# Side-chain changes in a minibinder against an actinomycete polyketide cyclase/dehydrase

The starting design is a helical minibinder of 91 residues that lays helix 4 against its target, an Actinomycetes protein of the polyketide cyclase/dehydrase and lipid transport family.

Target: MSLAYVSTIIESDVDTVWSVIGDFHGLPAWVTMVRSNTPENGAGPGAVGSVRNLTLEPGGGTARERLVRYDAPARSYSYDFADEIPFPVSTYRGTIRVLPVTDSNTTFLEWYGEFDCEPAVLETMTATFRAIYSQFIEDLRQHLKGRDLAVPQA

Starting design: MEEELKELEKQIKSLIKEFKEKLKENDSPVAKELLKILDKFENGESDIEEAFEDLLEIPFADIEDKNIRKYMFSLQRLMTKYIRLKAKINQ

Predicted starting complex, target first:
Amino acid sequence: MSLAYVSTIIESDVDTVWSVIGDFHGLPAWVTMVRSNTPENGAGPGAVGSVRNLTLEPGGGTARERLVRYDAPARSYSYDFADEIPFPVSTYRGTIRVLPVTDSNTTFLEWYGEFDCEPAVLETMTATFRAIYSQFIEDLRQHLKGRDLAVPQA
Amino acid sequence: MEEELKELEKQIKSLIKEFKEKLKENDSPVAKELLKILDKFENGESDIEEAFEDLLEIPFADIEDKNIRKYMFSLQRLMTKYIRLKAKINQ
């Protein structure tokens, strides 16, 4: 089992961050690579067993990801793929978690993937998953900036 | 099935055409290397499996442009789906 791990500080309070990322079916609102989501087998934000059937950009491809663990008090969830994994890996489980950084009222965010693959692609796949998580985190930052704009003035 | 495989191939070819246009706007060494791989595929000198292997050898850390990364993610997904489905059909 190999690990691709990213962590960072998000300059927003944990409840604001969780209100965005804690909706398993909410990716289209903040992830630029996701054009749309069609929920399957449940549509609630933490509906374990539900599938997010994503249409992606660029290219118009699809990905079906299944919610396998949701813990709202811990502000964490885990997911896998409902179909064959669209990466050269044999297993995959993704996990995202946010924690409050109380002295600054900011958020510690971690996102990681646990996977198996042939040794020949291990370095490339580790770097690929880290890059995906980092891109989504940057999308989150941009989305939160848009929400912080309340009135157009200095 | 074989209809799905043909649709995946069409999606991959369309994405490669679009990606090449993006790569031509970038003057980095990695963009030039990617262009060579994709040209080889479009010229018929490699198939999808061979192009996939060539793309996997590009260090992802060398790709700093976020838009180029998005195309690489999409190509990797579509090519993986194609290769897996083709293997199933050939069982």

Helix 4 runs from target T32 and M33, past P58, to the loop spanning E84 to V89. Binder helix 1 also meets P58, while helix 3 and the following loop rest on the target helix bearing T124, T128 and A131. All structures and outcomes are computed, and none has experimental confirmation. Each design is built on and compared with the best so far, called the template.

## 1. R84->M

The R84->M variant is predicted to bind far more weakly than the template. Binder R84, on helix 4, packs against target E84 and hydrogen-bonds to the backbone of I85, F87 and V89. Methionine has neither charge nor side-chain donors, which probably explains why the variant finds no reliable placement.

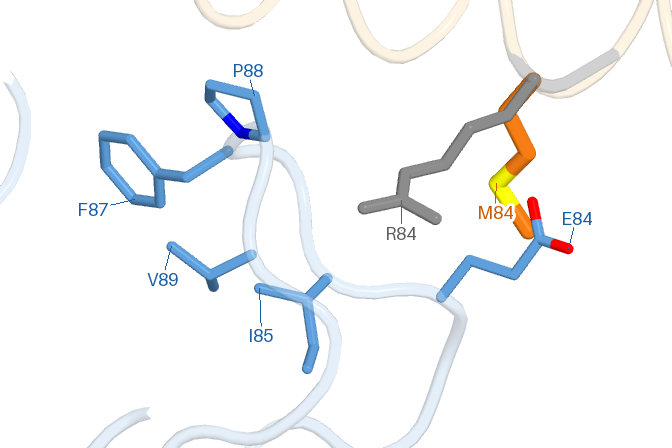
R84->M laid onto the template's pose, with the old side chain gray, the new one orange and target E84, I85, F87, P88 and V89 blue. The close-ups each come from a single predicted structure, whose polar contacts are dashed; the text follows the consensus of the predictions, so the two can differ.

## 2. E25->Q

The binding outlook for E25->Q is likely neutral. This helix 1 position has no lasting target contact with either side chain, so its charge appears dispensable. The template stays.

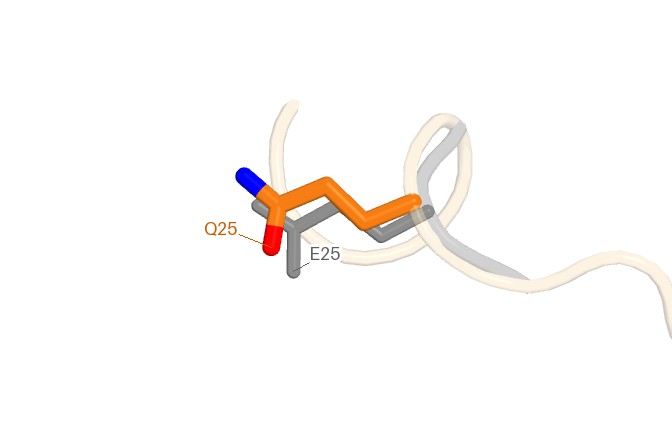
E25->Q, with no target residue near enough to draw.

## 3. K70->W

K70->W lowers predicted affinity. On helix 4, the lysine hydrogen-bonds to target T32 and packs against M33. Tryptophan gives up both to lie against Q135, apparently a poor exchange, and is not kept.

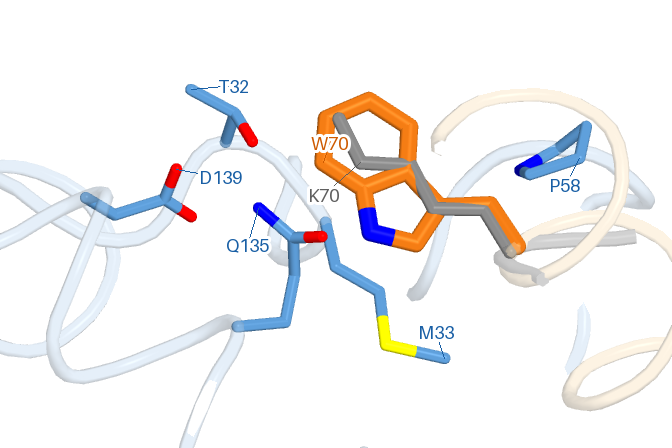
K70->W with target T32, M33, P58, Q135 and D139.

## 4. S74->P

With S74->P, the modelled interaction loses much of its strength, and no dependable pose emerges. The helix 4 serine sits against target P58 and hydrogen-bonds to its backbone. Proline removes the hydroxyl and may also distort the helix.

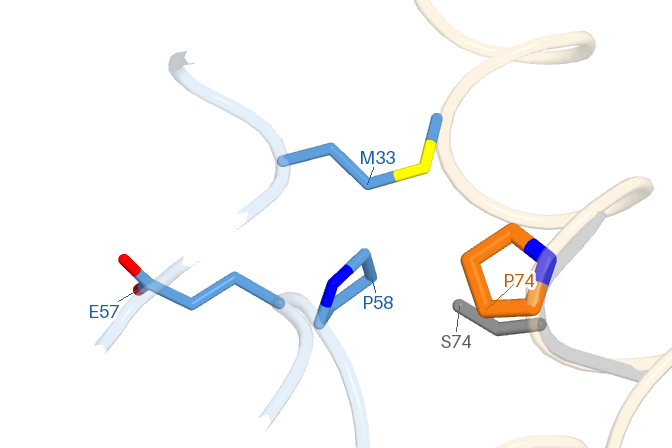
S74->P with target M33, E57 and P58.

## 5. K70->R

For K70->R, the predicted effect on binding is negative. Arginine retains the charge but only grazes target T32 and P58, losing the T32 hydrogen bond and M33 packing as tryptophan does. Lysine's slim shape thus seems to matter, and it stays.

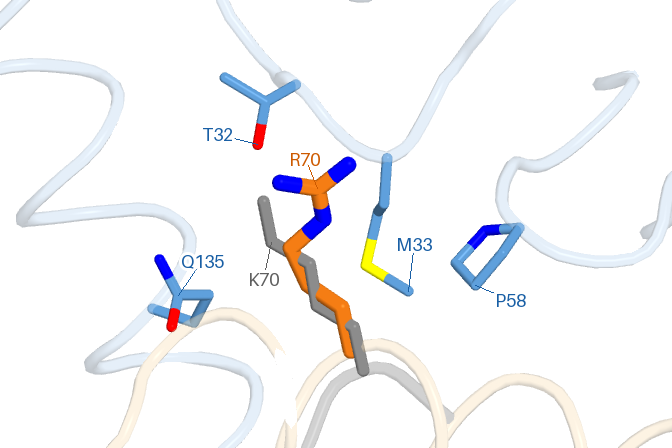
K70->R with target T32, M33, P58 and Q135.

## 6. K81->T and R84->H

Together, K81->T and R84->H sharply lower predicted affinity. Binder K81, on helix 4, hydrogen-bonds to target T62, including its backbone, and packs on P86; the shorter threonine merely brushes P86. H84 still meets target E84 but loses the backbone hydrogen bonds. Either loss could be responsible, and the pair is dropped.

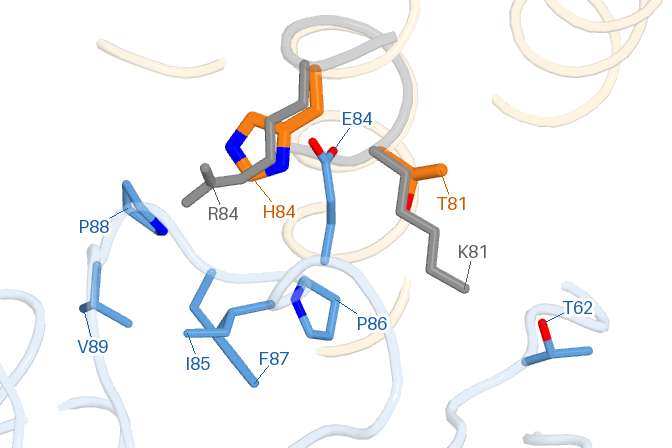
K81->T and R84->H with target T62 and E84 through V89.

## 7. R84->P

The R84->P variant is expected to bind much more weakly than the template and has no credible pose. Like methionine, proline cannot donate hydrogen bonds to the target loop, and it probably strains helix 4 as well.

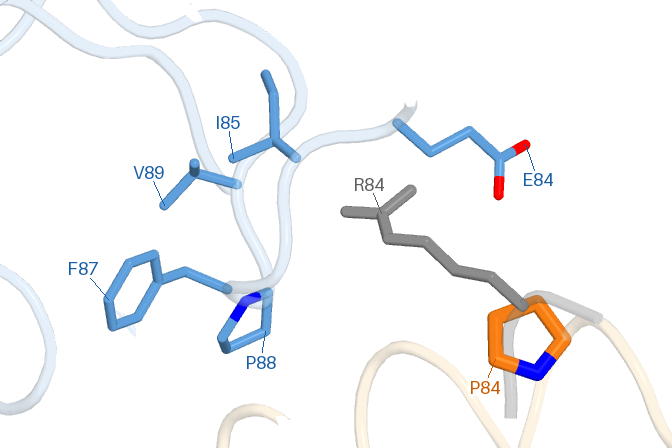
R84->P laid onto the template's pose, with target E84, I85, F87, P88 and V89.

## 8. R84->K

The binding outlook for R84->K is likely positive. Lysine preserves the packing on target E84 and the backbone hydrogen bonds to I85, F87 and V89, and adds a salt bridge to E84. Its compact ammonium group seems able to serve the carbonyls and the acid at once. This design becomes the template.

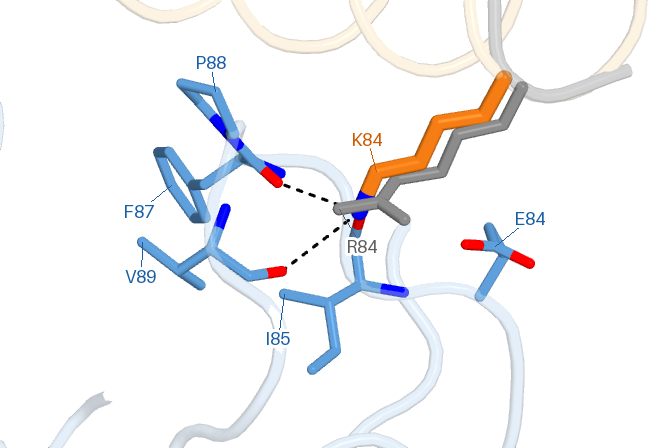
R84->K with target E84, I85, F87, P88 and V89.

## 9. K66->N and K84->G

K66->N with K84->G greatly lowers predicted affinity. On helix 4, N66 trades packing on target Q135 for glancing contact with T32 and Q142, while G84 abandons the loop interactions and only skims P88. The binder shifts: its F52 moves from target P88 to T124, its F60 moves from A131 to Q135, and its L56 loses a backbone hydrogen bond to T124. Earlier results make position 84 the likelier cause, though neither mutation is isolated. Both are discarded.

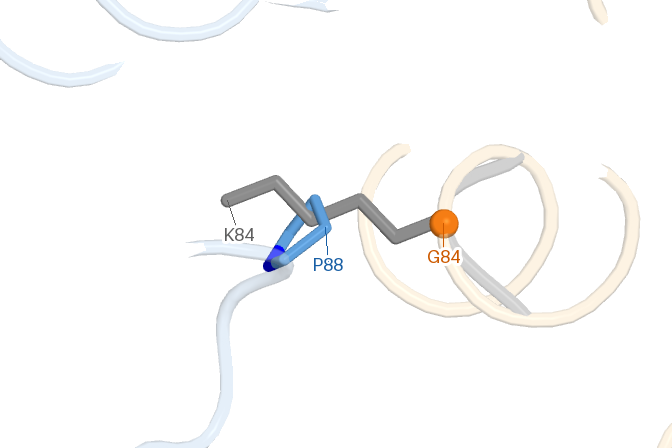
K84->G with target P88, the old binder laid onto the new pose.

## 10. I12->V and R69->L

The variant with I12->V and R69->L roughly keeps the template's predicted strength. Position 12, on helix 1, has no stable target contact before or after. On helix 4, leucine forfeits the hydrogen bond that R69 makes to target Q135 in this template. Binder K70 gains packing on Q135, perhaps compensating, while F60 leaves A131. Neither mutation is retained.

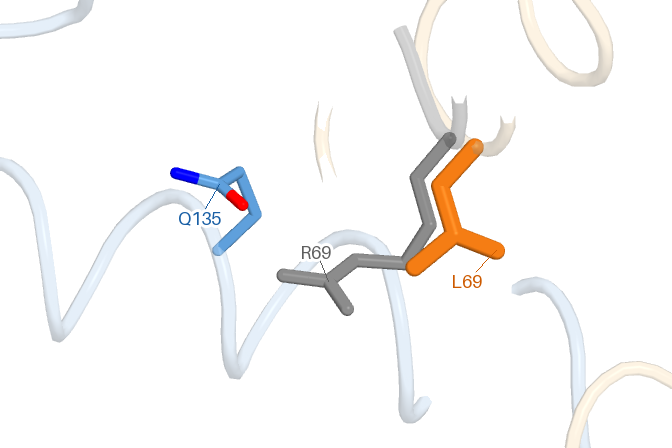
R69->L with target Q135.

## 11. A61->D

For A61->D, the predicted effect on binding is neutral. Neither residue at this binder loop position steadily touches the target, so the added charge seems to lack a partner. The template is unchanged.

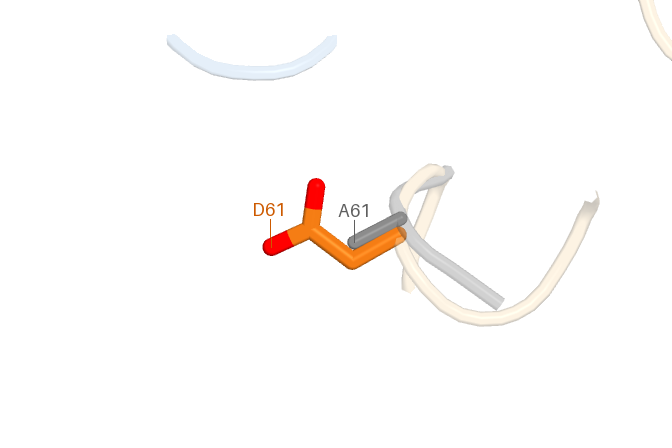
A61->D, with no target residue within drawing range.

## 12. Q76->M

Q76->M raises predicted affinity. In the template, this helix 4 glutamine only lightly touches target P86, F87, M125 and T128. Methionine packs against T128, while binder F73 gains packing on T128 and K70 on Q135. A flexible nonpolar chain plausibly suits this largely hydrophobic patch better than an amide. The design becomes the template.

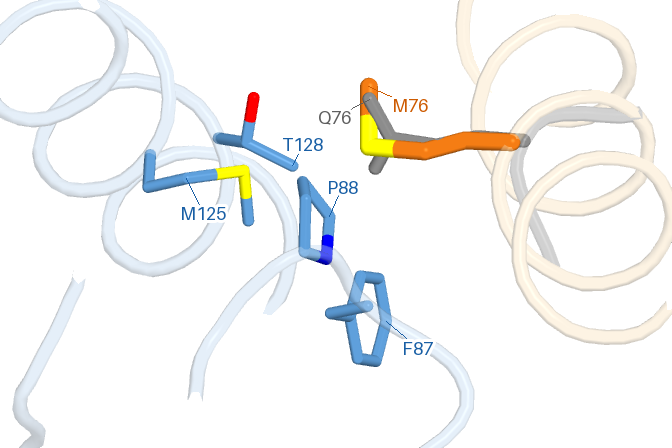
Q76->M with target F87, P88, M125 and T128.

## 13. L15->Y

The L15->Y variant is predicted to lose much of the template's strength, and its placement is uncertain. The helix 1 leucine packs on target P58, alongside binder Y71 and S74. Tyrosine is probably too bulky for this shared space and is rejected.

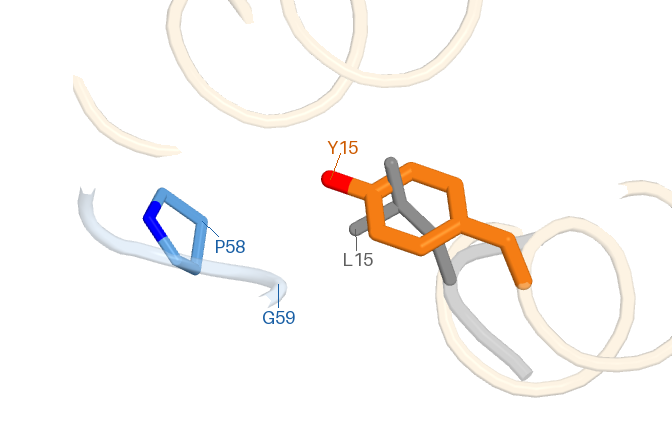
L15->Y with target P58 and G59.

## 14. Q11->M and A61->D

The binding outlook for Q11->M with A61->D is likely positive. On helix 1, M11 grazes target G59 and G60 as glutamine does, and also reaches G61. Binder D61 now lightly touches target A127. These faint contacts do not explain the gain. A61->D alone is neutral on an earlier template, which hints at a role for M11, but Q11->M is not tested separately. Both enter the template.

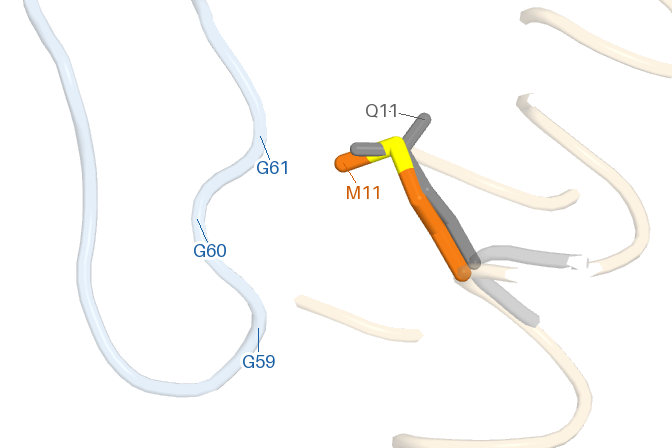
Q11->M with target G59, G60 and G61.

## 15. F19->N and S74->M

F19->N with S74->M lowers predicted affinity. Position 19, on helix 1, makes no persistent target contact either way, although asparagine could loosen the binder's own packing. M74 gives up serine's hydrogen bond and packing at target P58 and lies against G60. Binder L15 and Y71 also leave P58, and F60 leaves A127. New contacts, including a salt bridge from binder K70 to target E57, apparently fail to compensate. The mutations' shares cannot be separated, and neither is kept.

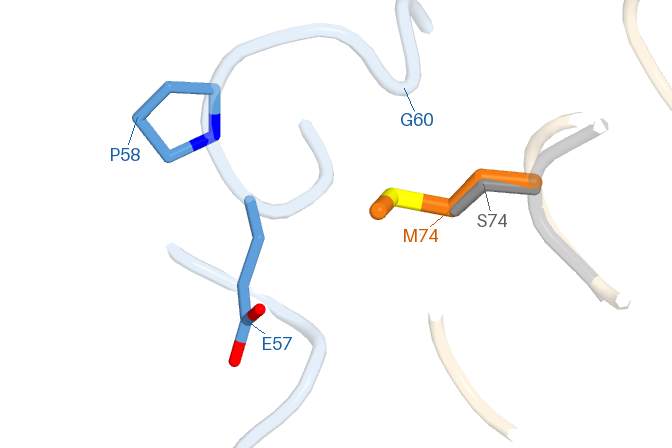
S74->M with target E57, P58 and G60.

## Final design and target preferences

The best is design 14, carrying Q11->M, A61->D, Q76->M and R84->K. It has a confidently modelled interface and is predicted to bind far better than the starting design.

Final design: MEEELKELEKMIKSLIKEFKEKLKENDSPVAKELLKILDKFENGESDIEEAFEDLLEIPFDDIEDKNIRKYMFSLMRLMTKYIKLKAKINQ

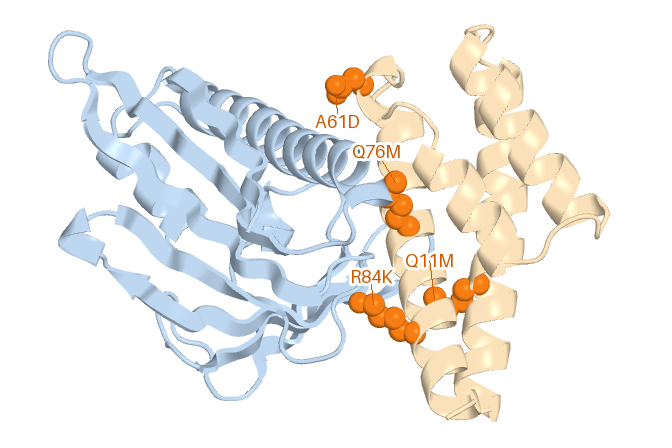
The final complex, with the target pale blue, the binder pale orange and side chains that differ from the start as orange spheres.

The predictions favor a long, positively charged donor at binder position 84, preferably lysine, to engage target E84 and the neighbouring loop backbone. They also favor lysine over arginine or tryptophan at 70, facing target T32 and M33. Around target P58, they support keeping leucine at 15 and a small hydrogen-bonding serine at 74.

Against the target helix, methionine at 76 is preferred to glutamine, alongside binder F60 and F73, which are never varied. Binder K81 retains its hold on target T62, though its separate contribution is untested, and M11 and D61 are supported only as a pair. The changes to avoid are proline in the contacting stretch of helix 4, extra bulk beside target P58, and any loss of the hydrogen bonds from position 84.